# Shaping a minibinder against universal stress protein UspE

The target was UspE, a universal stress protein from Planctomycetia; the sequence used may be a single domain of it. The site comprised a helix with exposed hydrophobic side chains, the acidic loop preceding it, and nearby strand and loop residues.

Target sequence: MASLFNHLLVPLDFTPKNAAALRVALDMAKQNNARVTLMHVVETIDYADDEEIAAFYETLKKRARAKLESYAESFHDAKLSVAVKIVMGKTSRGIVSYAMQKDIDLVILSSHKVKLDEAPKGWATLSYQVSILCQCPVLLVK

Starting binder, 71 residues: KKTKAEIQAEMLKRLRPVLEKKMAKDLEEAGATGGPNPKDYESMLKEMVEKLERALDRVDGLEDEEEEEKQ

The two are predicted to dock like this:
């Protein structure tokens, strides 16, 4: 019988809330000996085919890859299979498409805490969009 | 390094006129009256520049200090 959660996708936006998602992903990957992909989506603008704008994005991709590799060190230290991936485009679309194409079986996202006495906000947030669109389980870490 | 912040500002400063030129060319090539009015173009340009700025800030603001070789 195939085990679950063997290939985890952890999208990162390089904000402090990513720390919780990374910890959950590391703990789960240790328990399941899962493969982990750390991803960052570089959102593009309309004129990204211009030579100077393309060079700017190449600089961003190099720097983003370095940040992802630094996050990957904890997974390497735990002797887990970890990869880093940079995707260009729209963030929710990039996450959903990659998860489908690579047979990701769990997406782990950072999410904002919402208090019970507040009106619901952020229904158009990334975490809600990905949760609705993904065909695999999505874990929201608060 | 403080120079990283200056490099970021210089990169964004170079990109704004490139975007302005591209948007102006698209408006002229539309030729017809169907495109956004000039007020809409200013708002679109502002959003694009802000997206580039945010993307750069996220990548540089937290991690570039690790190359603090003194270096």
């Amino acid at each position: 019988m195939a085990s679950l959660f063997n290939h985890l996708l952890v999208p990162l936006d390089f904000t402090p809330k990513n720390a919780a998602a990374l910890r959950v992903a590391l703990d789960m990957a240790k328990q399941n000996n899962a493969r982990v992909t750390l991803m960052h989506v570089v959102e593009t603008i309309d004129y990204a085919d211009d030579e100077e704008i393309a060079a700017f994005y190449e600089t961003l991709k190099k720097r983003a890859r370095a940040k992802l590799e630094s996050y990957a060190e904890s997974f390497h230290d735990a002797k887990l299979s970890v990869a880093v991936k940079i995707v260009m485009g729209k963030t929710s679309r990039g996450i959903v498409s990659y998860a489908m194409q690579k047979d990701i079986d769990l997406v782990i996202l950072s999410s904002h805490k919402v208090k019970l006495d507040e009106a619901p906000k952020g229904w158009a947030t990334l975490s809600y969009q990905v949760s609705i669109l993904c065909q695999c389980p999505v874990l929201l870490v608060k | 390094k403080k120079t990283k912040a200056e490099i970021q500002a210089e990169m964004l400063k170079r990109l704004r006129p490139v975007l302005e030129k591209k948007m102006a060319k698209d408006l002229e090539e539309a030729g017809a009256t169907g495109g956004p009015n000039p007020k809409d173009y200013e708002s679109m340009l502002k959003e694009m520049v802000e997206k580039l700025e945010r993307a750069l800030d996220r990548v540089d603001g937290l991690e570039d200090e690790e190359e603090e070789e003194k270096q």

All structures and outcomes here were computed rather than measured, so they are plausible but untested.

The binder began with two helices against the site. On the first, L15, V18 and L19 covered target I53 and its neighbors, while K22, M23 and D26 surrounded target Y47. On the second, L52 lay against target I45, F56 and Y57, and V59 against target F14, L60, R63 and A64. Each trial mutated the parent sequence, meaning the top-ranked binder at that point, and only a variant that ranked higher replaced it.

## Along the target's helix and acidic loop

Trial 1 changed M to K at position 11 and A to N at position 55, and ranked lower. Binder M11 had rested on target F56 and T59, while A55 had only grazed target L60. The variant could not be placed reliably, which left the cause unclear.

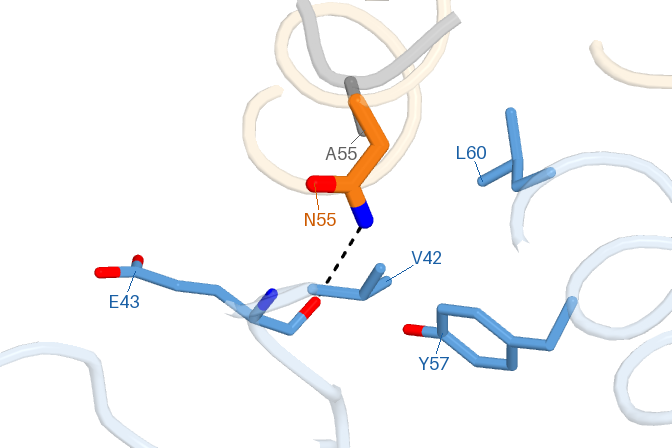
A to N at position 55, with the old side chain gray, the new one orange, and target V42, E43, Y57 and L60 blue. Only one of the repeated predictions is pictured each time, with dashes for its possible hydrogen bonds; only those that persist from model to model count as bonds in the text.

Trial 2 combined M to K at position 11, K to I at position 51 and D to F at position 57. The modelled interaction got stronger, and all three were kept. Binder I51 touched target E43 as well as I45, plausibly because a branched hydrocarbon suited that surface. Binder K11 gave up methionine's contacts and sat near the likewise positive target R63, F57 found no lasting partner, and binder R14 lost its salt bridge to target E52. However, binder R54 gained one with target E43. The loop contacts may have outweighed the losses, though no mutation was isolated.

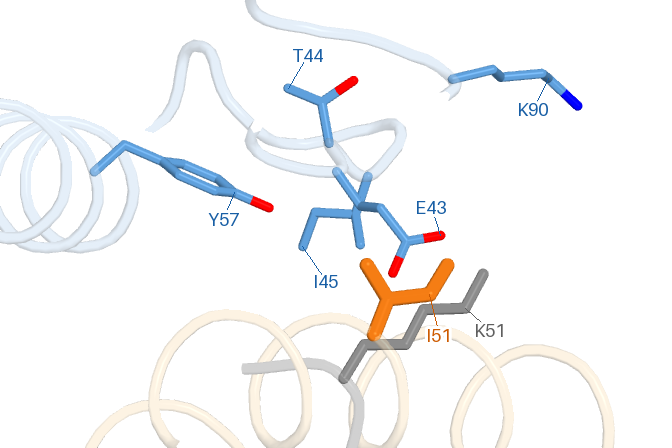
K to I at position 51, with target E43, T44, I45 and Y57.

In trial 3, M to H at position 48 and D to E at position 60 left the ranking about level, and neither was kept. Binder H48 met target I45 and Y47 as methionine had, and the longer E60 preserved the salt bridge to target R63. Both apparently filled their predecessors' roles.

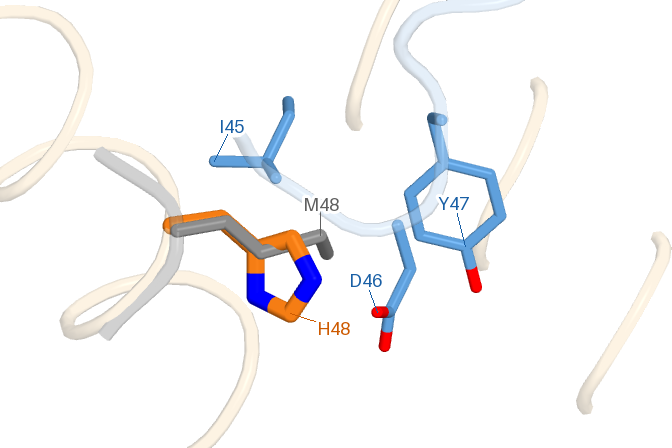
M to H at position 48, with target I45, D46 and Y47.

## The hydrophobic face and the end of the second helix

Predicted affinity was lower in trial 4, with L to V at position 15 and R to V at position 58. Binder L15 had spanned target E52, I53 and F56, whereas the shorter valine reached only F56. Position 58 traded target H40 for D13. Lost reach at either position could explain the decline.

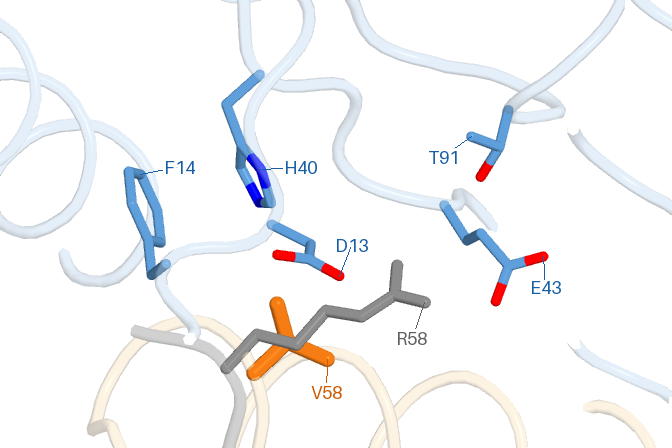
R to V at position 58, with target D13, F14, H40 and E43.

Trial 5 introduced L to F at position 52, R to K at position 58 and E to L at position 68. It ranked far lower, with no dependable binding geometry. Binder L52 had fitted among target I45, F56 and Y57, where a rigid ring may have been too bulky. The other mutations, near target H40 and H112, could also have contributed.

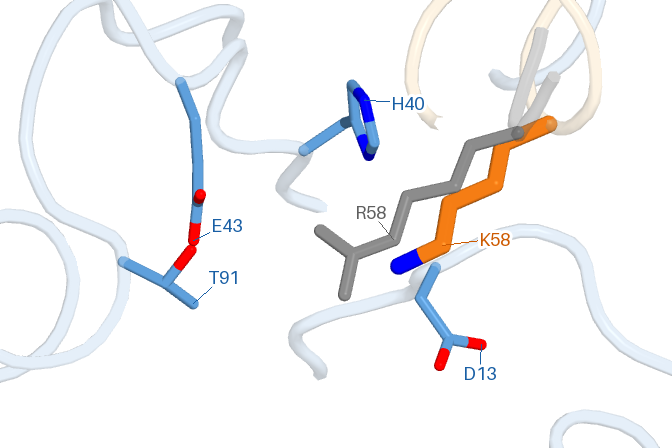
R to K at position 58, with target D13, H40, E43 and T91.

With L to M at position 56 and V to N at position 59, the trial 6 variant was less likely to bind, by the model, and its placement was uncertain. Binder L56 had brushed target F56 and L60, while V59 had nestled against target L60, R63 and A64. A polar amide probably suited that largely nonpolar niche poorly.

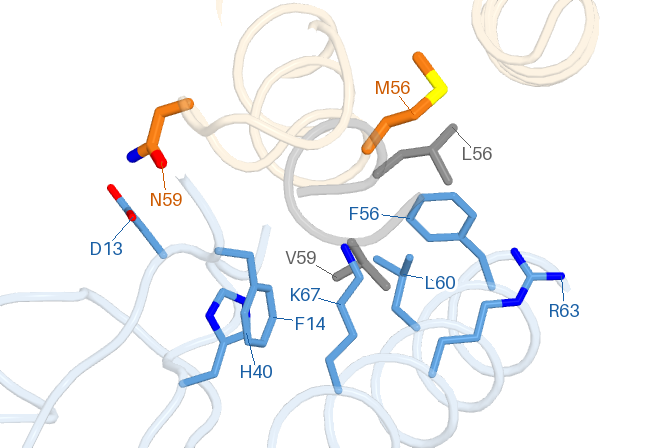
V to N at position 59 and L to M at position 56, overlaid on the parent's pose, with target F56, L60, R63 and K67.

Trial 7 changed V to A at position 59, E to K at position 63 and E to R at position 65, and the modelled interaction got weaker. No clear pose emerged. Alanine would have filled less of valine's niche, but the charge reversals might also have mattered, since binder E65 had touched target P16.

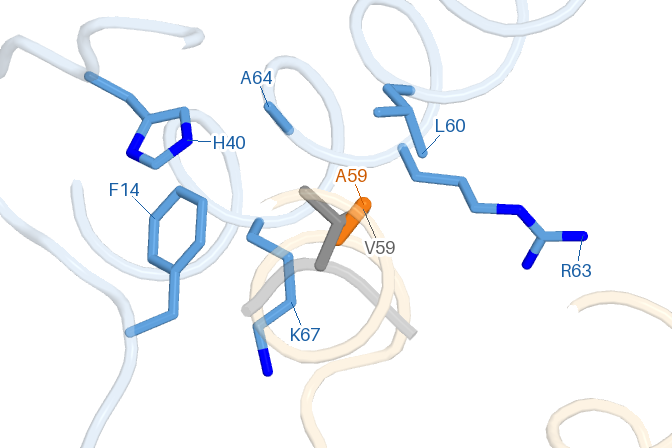
V to A at position 59, with target F14, L60, R63 and A64.

## The acidic loop and its hydrophobic neighbors

Trial 8, K to L at position 22 and M to R at position 44, ranked higher and became the parent sequence. Binder L22 gave up lysine's salt bridge to target D50 but still lay against Y47 and D50. Binder R44 paired with target D46, where methionine had made no stable contact. The new charge pair, a more hydrophobic neighbor for the tyrosine, or both may have helped.

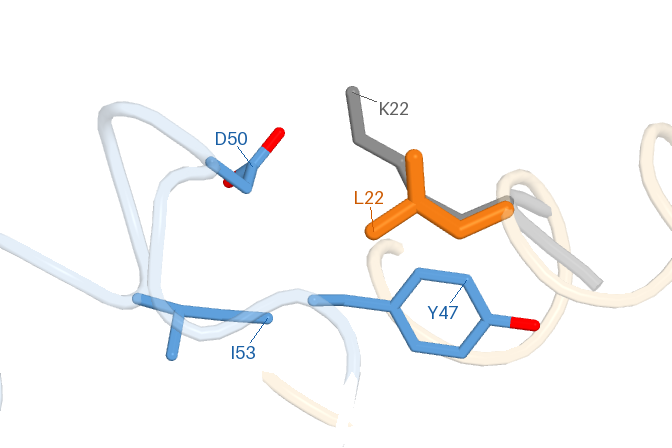
K to L at position 22, with target Y47, D50 and I53.

Trial 9 tried A to N at position 55 with E to A at position 69; predicted affinity was essentially unchanged, so the parent sequence stayed. Binder N55 hydrogen-bonded to the backbone of target E43 and touched L60, while position 69 remained unengaged. Binder L15 lost target I53, perhaps offsetting the gain.

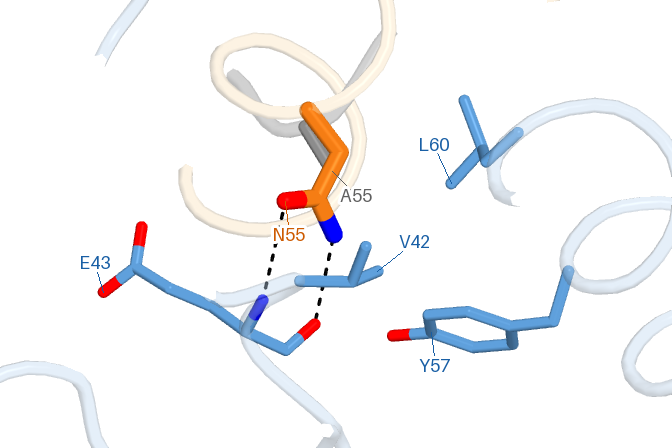
A to N at position 55, with target V42, E43, Y57 and L60.

In trial 10, L to H at position 15 and V to E at position 59 made the modelled interaction far weaker. The model settled on no arrangement. Both original side chains had covered the target's helix, and burying polar or charged replacements there would probably have carried a cost in lost hydration.

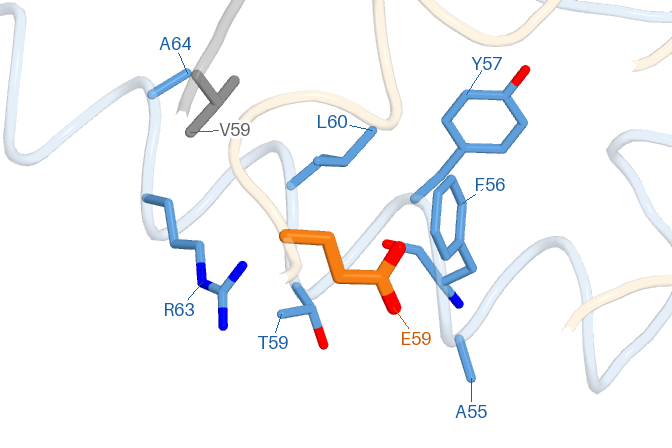
V to E at position 59, overlaid on the parent's pose, with target F56, L60, R63 and A64.

Trial 11 brought R to P at position 54, R to H at position 58 and E to T at position 63, and ranked far lower. Its pose was unresolved. Binder R58 and E63 had made only glancing contacts, but R54 had formed a salt bridge with target E43. Proline, which lacks that charge and disrupts helices, was the likeliest cause.

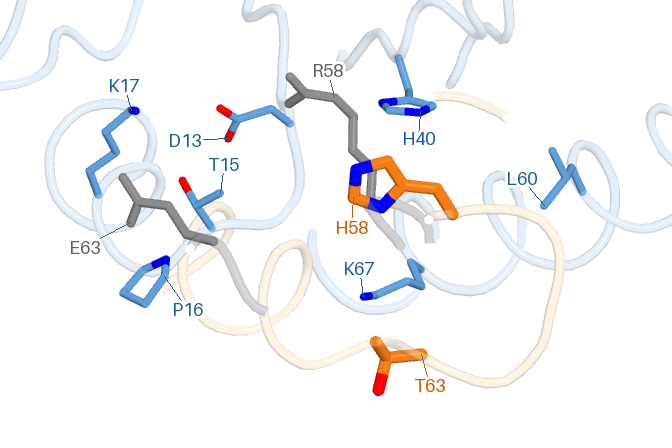
R to H at position 58 and E to T at position 63, overlaid on the parent's pose, with target D13, P16, H40 and K67.

After D to A at position 26 and L to N at position 52 in trial 12, predicted affinity was far lower, and no trustworthy complex formed in the model. Alanine could not keep binder D26's hydrogen bond to target Y47, and asparagine would have put a polar group among target I45, F56 and Y57. Either could have been costly.

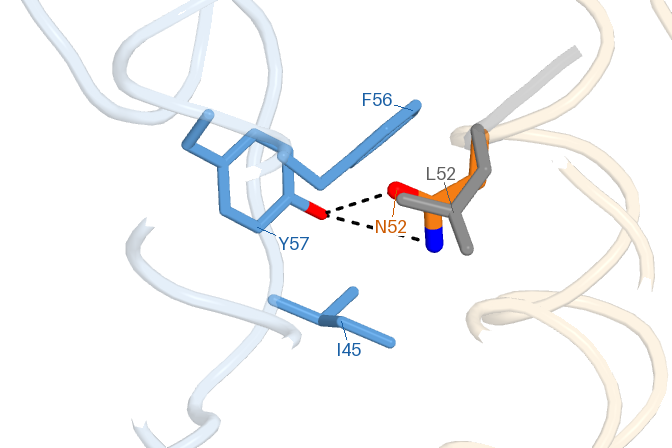
L to N at position 52, with target I45, F56 and Y57.

## The rim and the binder's outer surface

Trial 13 paired R to H at position 14 with A to N at position 55. The variant was more likely to bind, by the model, and both mutations were carried forward. Binder N55 again hydrogen-bonded to the backbone of target E43, now resting against both E43 and L60, although binder V59 lost its backbone hydrogen bond to target K67. Position 14 had no persistent partner before or after. Since N55 had also appeared in lower-ranked and level variants, any benefit seemed to depend on its context.

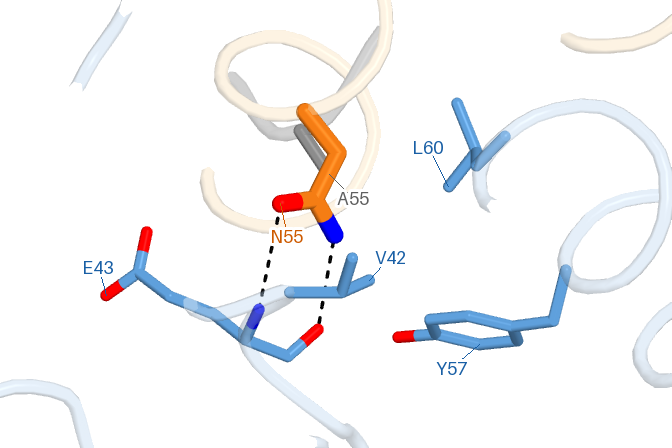
A to N at position 55, beside target V42, E43, Y57 and L60.

Trial 14, Q to A at position 8 and E to A at position 10, ranked about the same and was set aside. Binder Q8 had only skimmed target F56, T59 and R63, and E10 had no regular contact, so there was apparently little to lose. Binder L12 newly reached target F56.

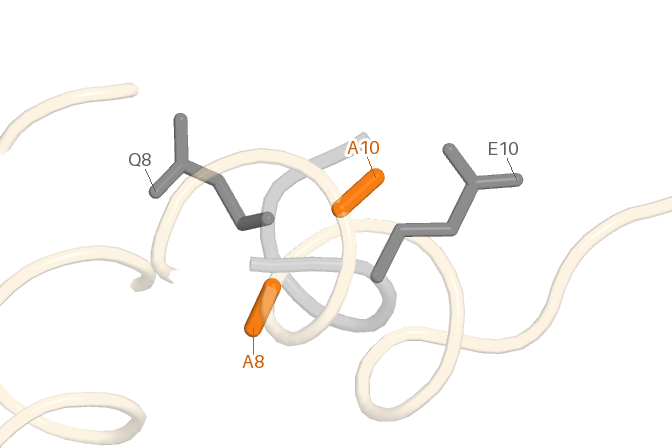
Q to A at position 8 and E to A at position 10, with the old binder overlaid on the new pose.

The modelled interaction got stronger in trial 15, with P to G at position 17 and E to K at position 53, and both were retained. Neither position engaged the target steadily, so contacts did not explain the gain. Removing a proline from a helix, or adding positive charge against an acidic site, might have helped.

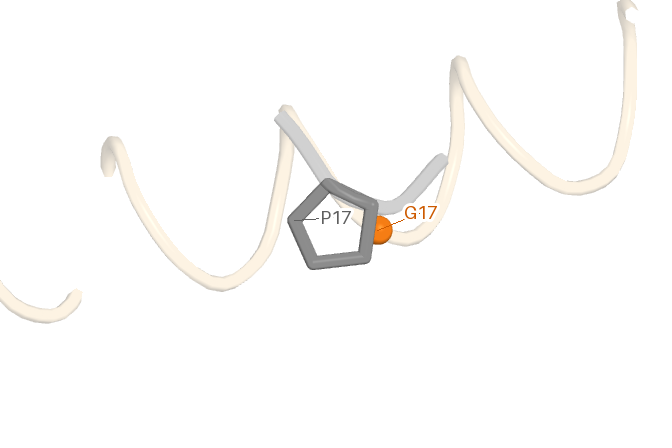
P to G at binder position 17.

Trial 16 changed R to Q at position 54, E to R at position 68 and Q to L at position 71. The ranking held about steady, and none was adopted. Positions 68 and 71 stayed free of lasting contacts. Salt bridges from binder positions 54 and 58 to target E43 both disappeared, suggesting that they were dispensable here.

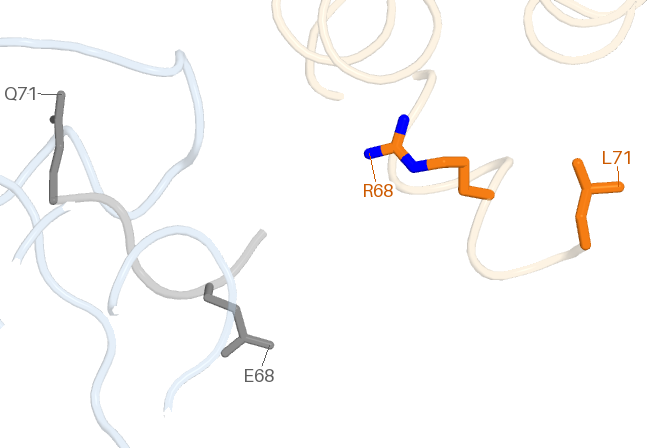
Q to L at position 71 and E to R at position 68, with the old binder overlaid on the new pose.

## The whole interface

The best design came from trial 15, included the mutations of trials 2, 8 and 13, and ranked far higher than the start, with a confidently predicted interface.

Final binder: KKTKAEIQAEKLKHLRGVLEKLMAKDLEEAGATGGPNPKDYESRLKEMVEILKRNLFRVDGLEDEEEEEKQ

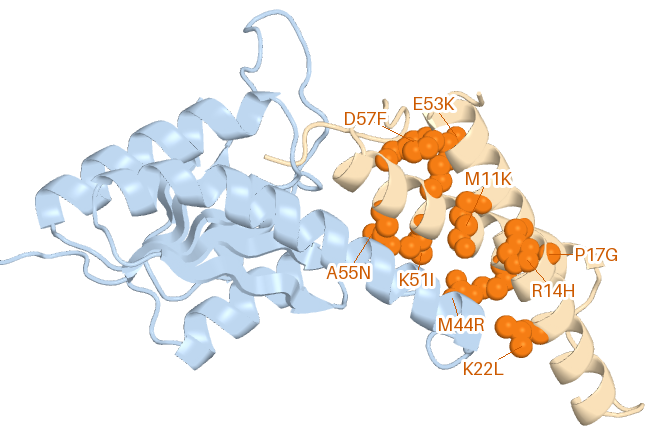
The final complex, with the target pale blue, the binder pale orange and side chains that differ from the start as orange spheres.

The predictions favored a core of medium-sized aliphatic side chains on the binder: L15 on target F56, V18 and L19 on target I53, L52 among target I45, F56 and Y57, and V59 beside target L60 and A64. Along the target's loop, they favored hydrophobic binder residues at positions 22, 23 and 51, with methionine or histidine at 48, covering target I45 and Y47.

Polar partners ringed this core in the preferred model. Binder D26, N55 and H14 hydrogen-bonded to target Y47, the E43 backbone and E52, respectively, while binder R44 and D60 formed salt bridges with target D46 and R63.

The predictions disfavored variants with smaller or polar residues at binder positions 15 and 59, an aromatic or polar residue at 52, or proline at 54. Each of these came with other mutations, so the individual preferences remained inferences.